Minibinder design against a Bacillota helix-turn-helix domain protein

Target sequence: MDYKAIGERIKQERNKMGLTQFQLAEKVDISPQYEGKIERGEKRFSFETFLNLSIALNTTLDYLAFGHRDSAKSPERLEMELLANKLSEGQISLLNDIIRAMLVHKNRD

Starting binder sequence: DSELEFDEDNVKIFFKLQLKIIKIILKYPGSQIDAIREIIKVLEKMAEDEPGYKKFLKKAIKGLKKVLKKYEEEEEEQ

The site is a largely hydrophobic stretch of the target, running from Met1, Phe47 and Phe66 past Met80 and Leu83 to Leu94, Ile98 and Met102, with charged residues such as Asp62, Glu76 and Arg77 alongside. The 78-residue binder lays its N-terminal loop near target Phe47 and its first helix along the site, while its second and third helices meet the target's C-terminal region. All changes are made in the binder. The structures and outcomes here come from computational prediction, not measurement, and real binding may differ.

1. D7T+I39V improves predicted binding. In the binder's second helix, Val39 settles against target Ile98, which Ile39 only grazed. Loop residue 7 stays at the fringe of target Met1 as either Asp or Thr. A closer hydrophobic fit at 39 is plausible, though the changes are not tested apart. Both carry forward in what is now the current lead.

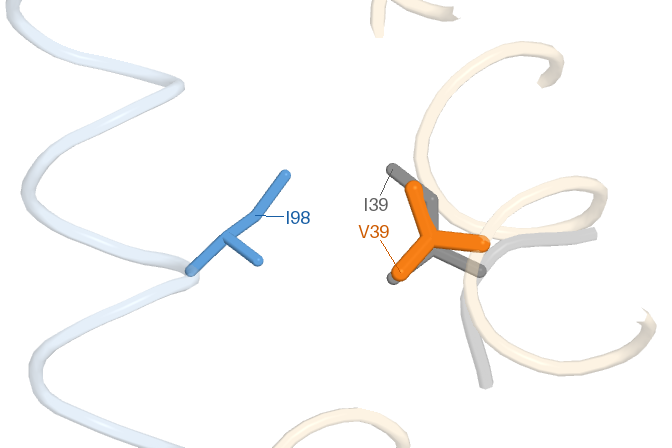
I39V beside target Ile98, with the old side chain in gray, the new one in orange and target residues in blue. In every panel, a dashed line is a polar contact in that particular model; the text goes by what most predictions agree on, which may be fewer bonds.

2. With F15H, predicted binding is reduced. Phe15, in the binder's first helix, lies against target Asp62, Glu76, Arg77 and Met80. Histidine adds a hydrogen bond to the Glu76 backbone but lets go of Asp62 and Arg77. The larger nonpolar ring seems better at covering methionine and the carbon portions of these charged side chains.

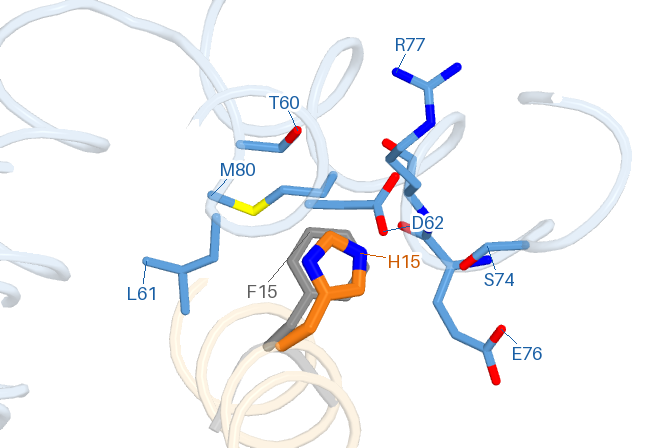
F15H among target Asp62, Glu76, Arg77 and Met80.

3. The modelled interface deteriorates with E8Y+F15M+Q18V, all in the first helix. Binder Tyr8 adds target Ala65 to its neighbors and Val18 adds target Met80, but Met15 gives up target Glu76 and Met80. Thinner coverage at 15 may outweigh the gains, although no single change can be blamed.

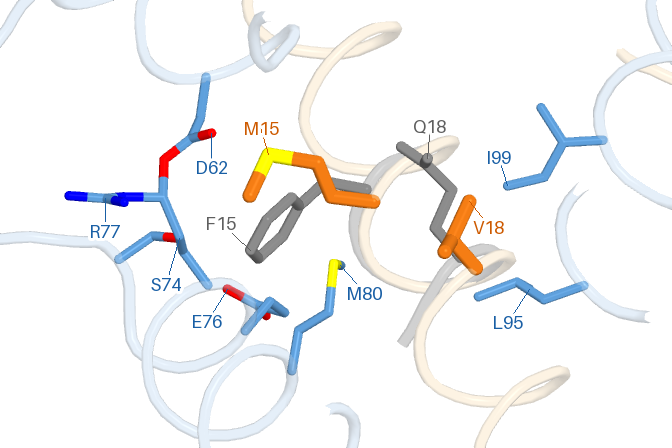
F15M and Q18V near target Asp62, Glu76, Arg77, Met80 and Ile99.

4. T7W+V11L+G63F reduces predicted binding. Binder Trp7 spreads over target Phe45, Phe47 and Phe50, and Phe63 reaches target Ala101 and His105. However, binder Leu11 touches only target Met1, abandoning the Phe47, Leu61, Ala65 and Phe66 patch that Val11 occupied. Binder Leu4 and Phe6 also lose contacts, suggesting that the added bulk displaces existing packing.

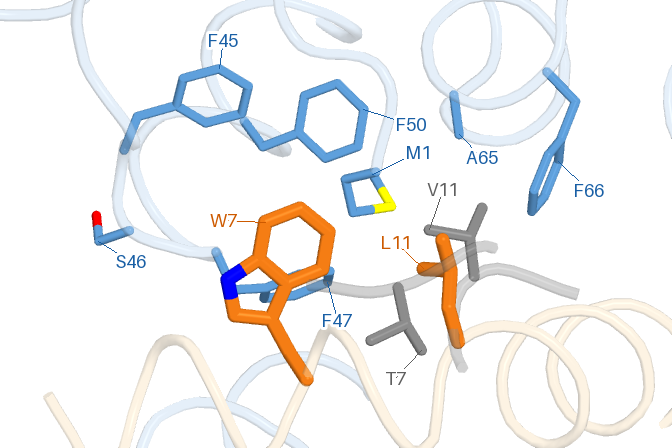
V11L and T7W with target Met1, Phe45, Phe47, Phe50 and Phe66.

5. E8W leaves predicted binding reduced. Tryptophan keeps the glutamate's contacts with target Met1 and Phe66 and adds Ile6 and Ala65. Further along the helix, binder Val11 loses target Phe66, Phe15 loses target Arg77, and Leu19 loses target Glu76. The big ring may gain its own contacts by shifting the helix.

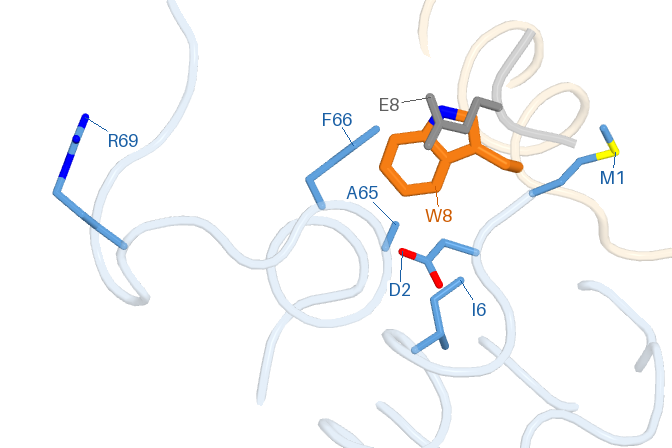
E8W next to target Met1, Ile6, Ala65 and Phe66.

6. Predicted binding is essentially unchanged by K12I. Lysine and isoleucine both rest on target Phe66, so this first-helix contact appears to need no positive charge. The current lead keeps Lys12.

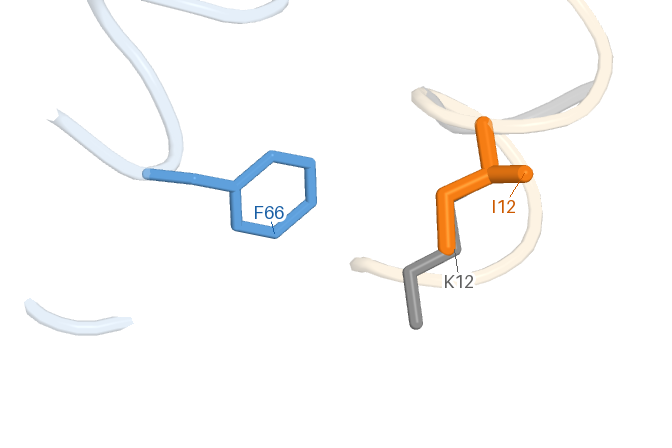
K12I beside target Phe66.

7. Under E8L+F15T+L64T, the modelled interface deteriorates. Binder Leu8 meets the same target residues as Glu8, but both threonines fall short. Thr15 only skims the patch around target Met80, and Thr64, in the third helix, loses the leucine's hold on target Ile98 and Met102. Either small, polar replacement could leave hydrophobic surface poorly covered.

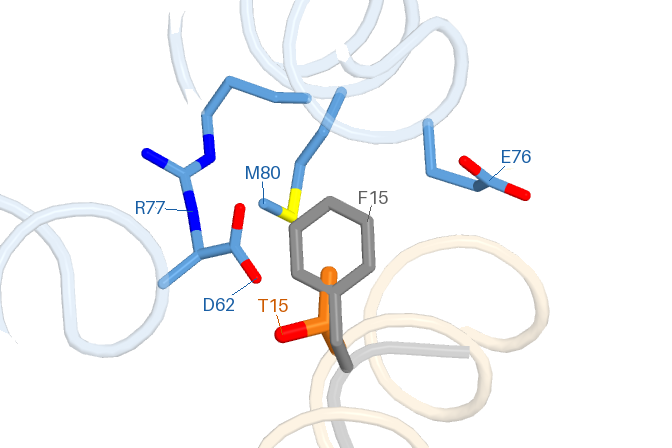
F15T facing target Asp62, Glu76, Arg77 and Met80.

8. T7V+F15K+G63F sharply reduces predicted binding. Binder Val7 gains packing on target Met1 and Phe50, and Phe63 on target Ala101. Binder Lys15 forms a salt bridge with target Asp62 but leaves Glu76, Arg77 and Met80, while binder Leu4 and Val11 both come off target Phe47. The lost packing probably matters more than the new charge pair.

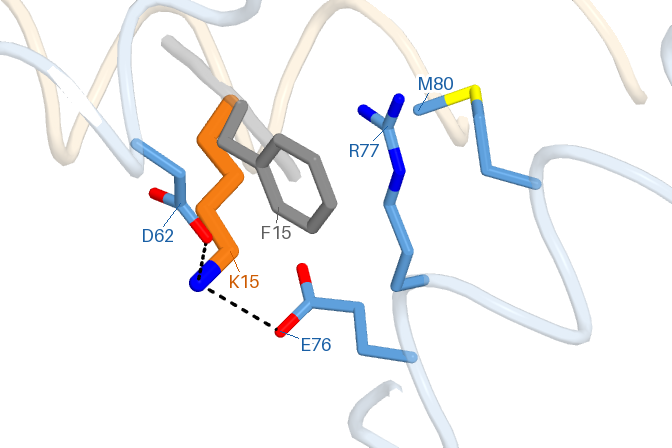
F15K with target Asp62, Glu76, Arg77 and Met80.

9. Predicted binding is reduced for F6W+K12Y+A60I. In the binder's loop, Trp6 hydrogen-bonds to the backbone of target Phe45 but loses the packing on Ile6 and Phe45. Binder Tyr12 trades target Phe66 for a hydrogen bond to Glu76, and Ile60 touches target Met102 as alanine did. This candidate may suffer from exchanging nonpolar contacts for polar ones.

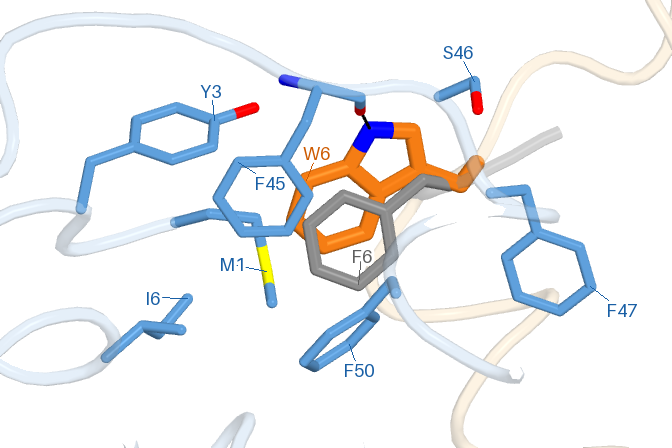
F6W among target Met1, Tyr3, Ile6, Phe45, Phe47 and Phe50.

10. F14K+L17R+A60V greatly reduces predicted binding, and the binder can no longer be placed reliably on the target. In the current lead, binder Phe14 sits among target Phe47, Leu61, Ile99, Met102 and Leu103, with binder Leu17 and Ala60 also on Met102. Putting positive charges into this hydrophobic cluster is a likely cause, but there are no dependable new contacts to check.

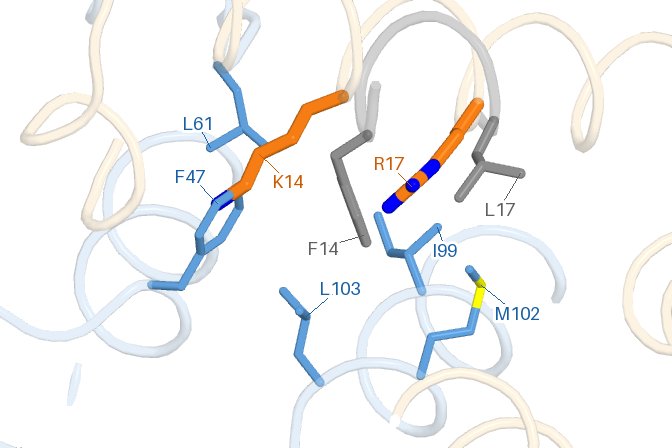
F14K and L17R, superimposed on the current lead's pose, with target Phe47, Leu61, Ile99, Met102 and Leu103.

11. With F6L, the modelled interface improves. Leucine retains target Met1, Phe45, Phe47 and Phe50 while releasing Tyr3 and Ile6, and binder Phe14 picks up target Leu51. A smaller hydrophobic side chain may seat the loop more comfortably against this aromatic patch, despite its narrower reach. This candidate becomes the current lead.

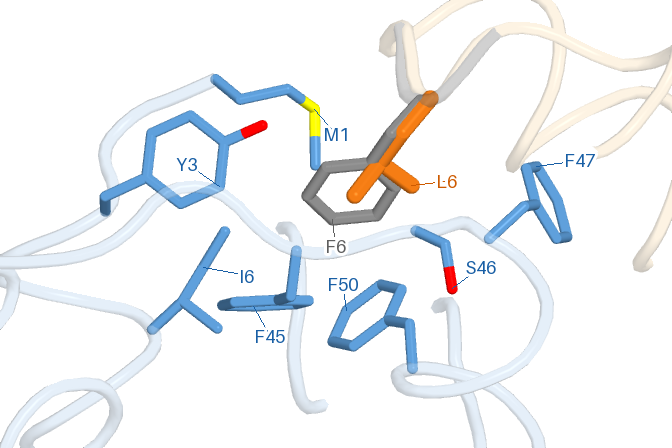
F6L against target Met1, Tyr3, Ile6, Phe45, Phe47 and Phe50.

12. The modelled interface deteriorates badly with V11D+L26N. Binder Asp11 makes no lasting contact where valine lay on target Phe47, Leu61 and Phe66. At the far end of the first helix, Asn26 merely brushes target Leu83, Lys86 and Leu87, which leucine covered. Both changes place polar groups against largely nonpolar surface, so either could be costly.

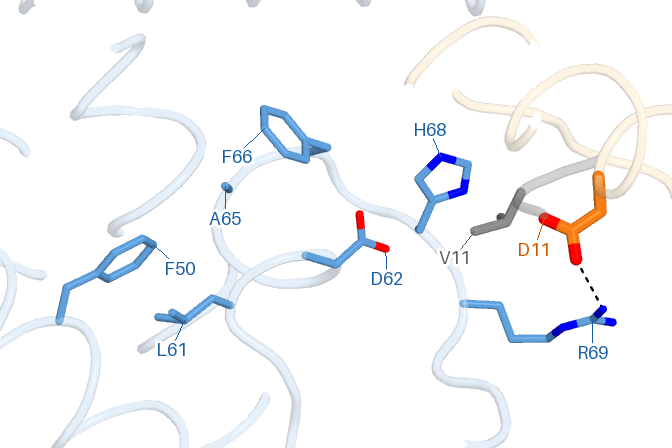
V11D near target Phe50, Leu61, Asp62, Ala65 and Phe66.

13. F15K, this time alone, reduces predicted binding. Lysine forms salt bridges with target Asp62 and Glu76 and still touches Met80, but loses the phenylalanine's contacts with Thr60 and Arg77. Binder Leu19 and Ile22 also lose packing. Even well-matched charges apparently cannot replace the ring here.

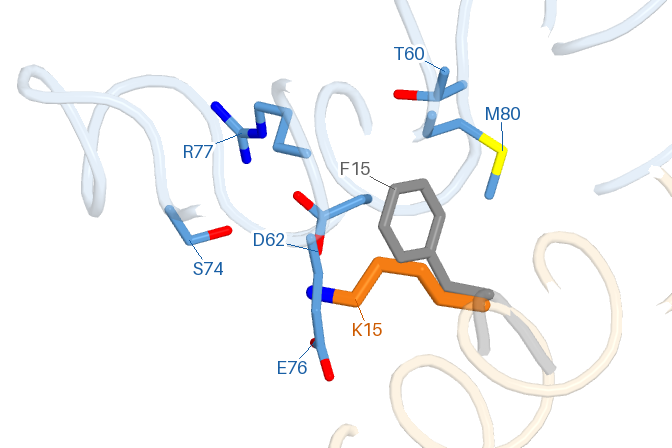
F15K among target Thr60, Asp62, Glu76, Arg77 and Met80.

14. K59R leaves predicted binding about unchanged. Neither side chain at this third-helix position engages the target consistently. Binder Glu8 loses a salt bridge to target Arg69, without evident cost. The change is not kept.

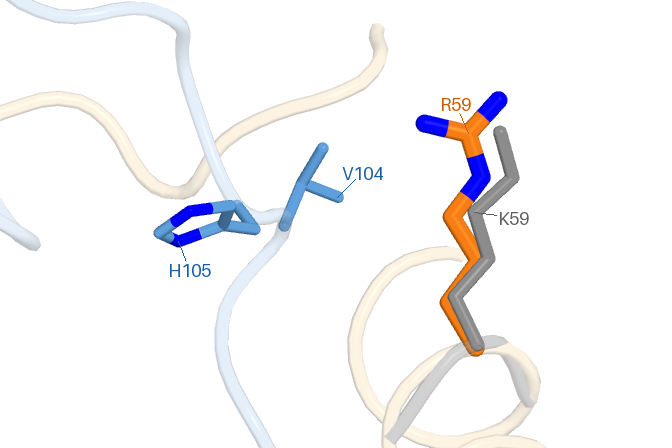
K59R near target Val104 and His105.

15. For V11Y+I22V, predicted binding is reduced. Binder Tyr11 gains target Phe50, Ala65 and a hydrogen bond to Asp62, but loses Leu61, and binder Glu8 and Lys12 come away from target Phe66. Binder Val22 keeps the isoleucine's partners, target Met80, Leu83, Leu87 and Leu95. Crowding at 11 or looser filling at 22 could be responsible.

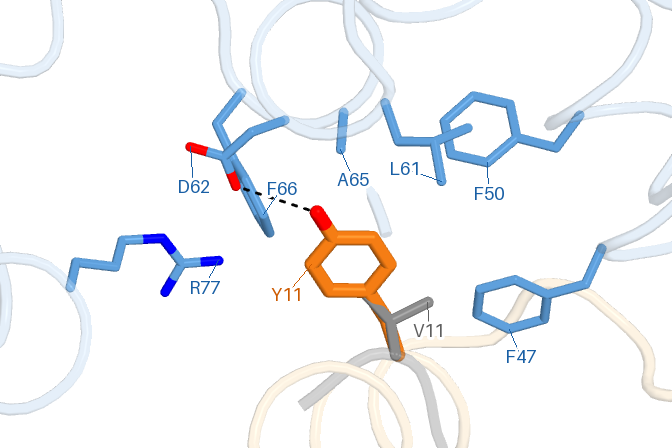
V11Y with target Phe47, Phe50, Leu61, Asp62, Ala65 and Phe66.

16. Predicted binding is improved by K59R+G63N+E77A, all in the third helix. Where glycine offered almost nothing, binder Asn63 rests on target Ala101 and hydrogen-bonds to the backbone of Ala101 and Val104. Binder Arg59 now lies against target His105 and bonds to its backbone, while position 77 stays clear of the target. Since K59R alone was neutral, the gain seems to require a partner, plausibly Asn63, though E77A cannot be excluded. All three enter the current lead.

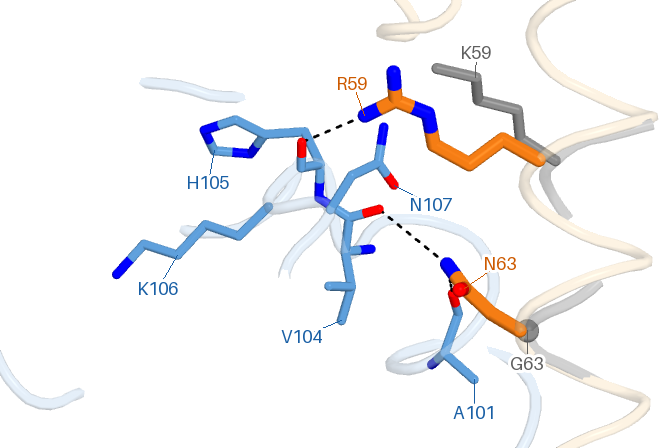
K59R and G63N beside target Ala101, Val104 and His105.

17. F15Y+Q18S+I21V makes the modelled interface deteriorate markedly. Binder Tyr15 hydrogen-bonds to target Asp62 and gains Leu61, but loses Thr60 and Glu76. The shorter Ser18 hardly reaches target Ile99, and Val21 drops target Met102. Reduced packing through the middle of the first helix may explain the result, and the tyrosine's share is unknown.

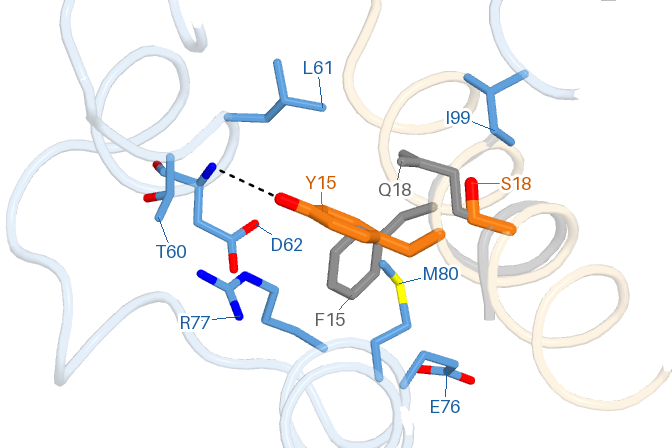
F15Y and Q18S with target Leu61, Asp62, Glu76, Arg77, Met80 and Ile99.

18. With L6Y+K12R, predicted binding is much reduced. Binder Tyr6 reaches target Tyr3 and Ile6 but loses Phe47. Binder Arg12 stays on target Phe66 while bringing its positive charge close to target Arg77. A poorer loop fit and charge repulsion may both contribute.

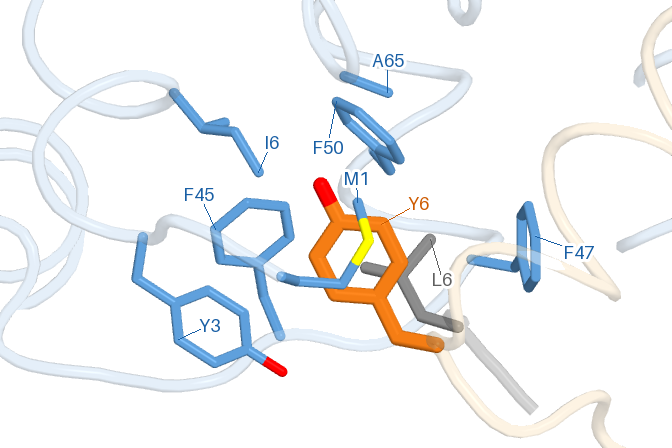
L6Y among target Met1, Tyr3, Ile6, Phe45, Phe47 and Phe50.

19. L4V+L19V+L26S strongly reduces predicted binding. Each shortened binder side chain gives something up: Val4 loses target Leu103, Val19 loses target Glu79, and Ser26 retains only slight contact around target Leu83 and Leu87. The leucines' reach appears useful, though their individual contributions are unresolved.

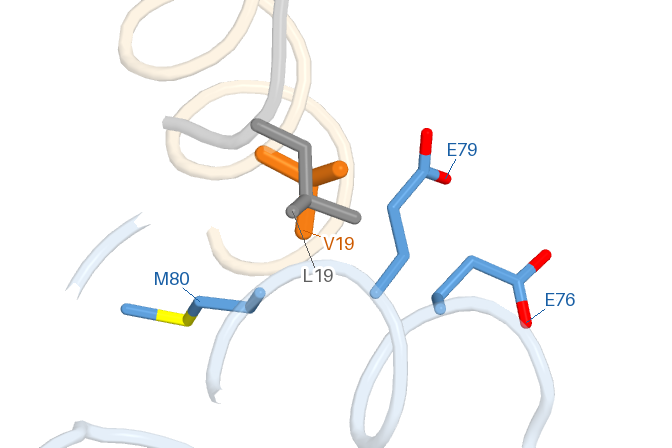
L19V facing target Glu76, Glu79 and Met80.

The best design overall is candidate 16, which carries F6L+D7T+I39V+K59R+G63N+E77A relative to the start. Its predicted binding is greatly improved over the starting binder's, and its interface is modelled with confidence.

Final binder sequence: DSELELTEDNVKIFFKLQLKIIKIILKYPGSQIDAIREVIKVLEKMAEDEPGYKKFLKRAIKNLKKVLKKYEEEEEAQ

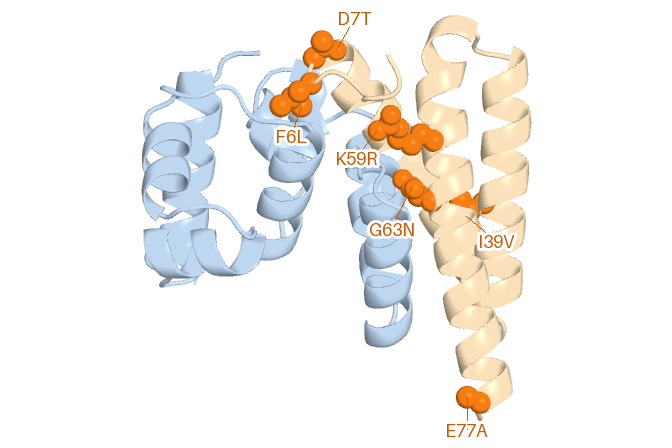
The final complex, with the target in pale blue, the binder in pale orange and the side chains that differ from the start as orange spheres.

The predictions favor a continuous hydrophobic face along the binder's loop and first helix. Binder Phe14, Leu17 and Ile21 cover the target's Met102 region, while Ile22, Ile25 and Leu26 continue toward target Leu83, Leu87 and Leu95. The clearest single-change evidence is at binder position 6, where leucine outperforms phenylalanine against the target's aromatic patch, and at 15, where phenylalanine outperforms histidine and lysine despite the acidic surroundings. Compact Val11 and the longer leucines at 4, 19, 26 and 64 also look worth keeping, although they were changed only in combinations. Position 12 accepts lysine or isoleucine.

On the binder's other helices, the predictions favor nonpolar Val39 and Leu64 against target Ile98, and Arg59 together with Asn63 to hydrogen-bond with the target backbone at Ala101, Val104 and His105. The support for these also comes from combined changes.

The predictions argue against charged or small polar residues on the hydrophobic face, bulky rings at binder positions 7, 8 and 11, and arginine at 12 near target Arg77, with only tryptophan at 8 tested alone. New polar bonds appear most useful at the edge of this site, where they add to the packing without displacing it.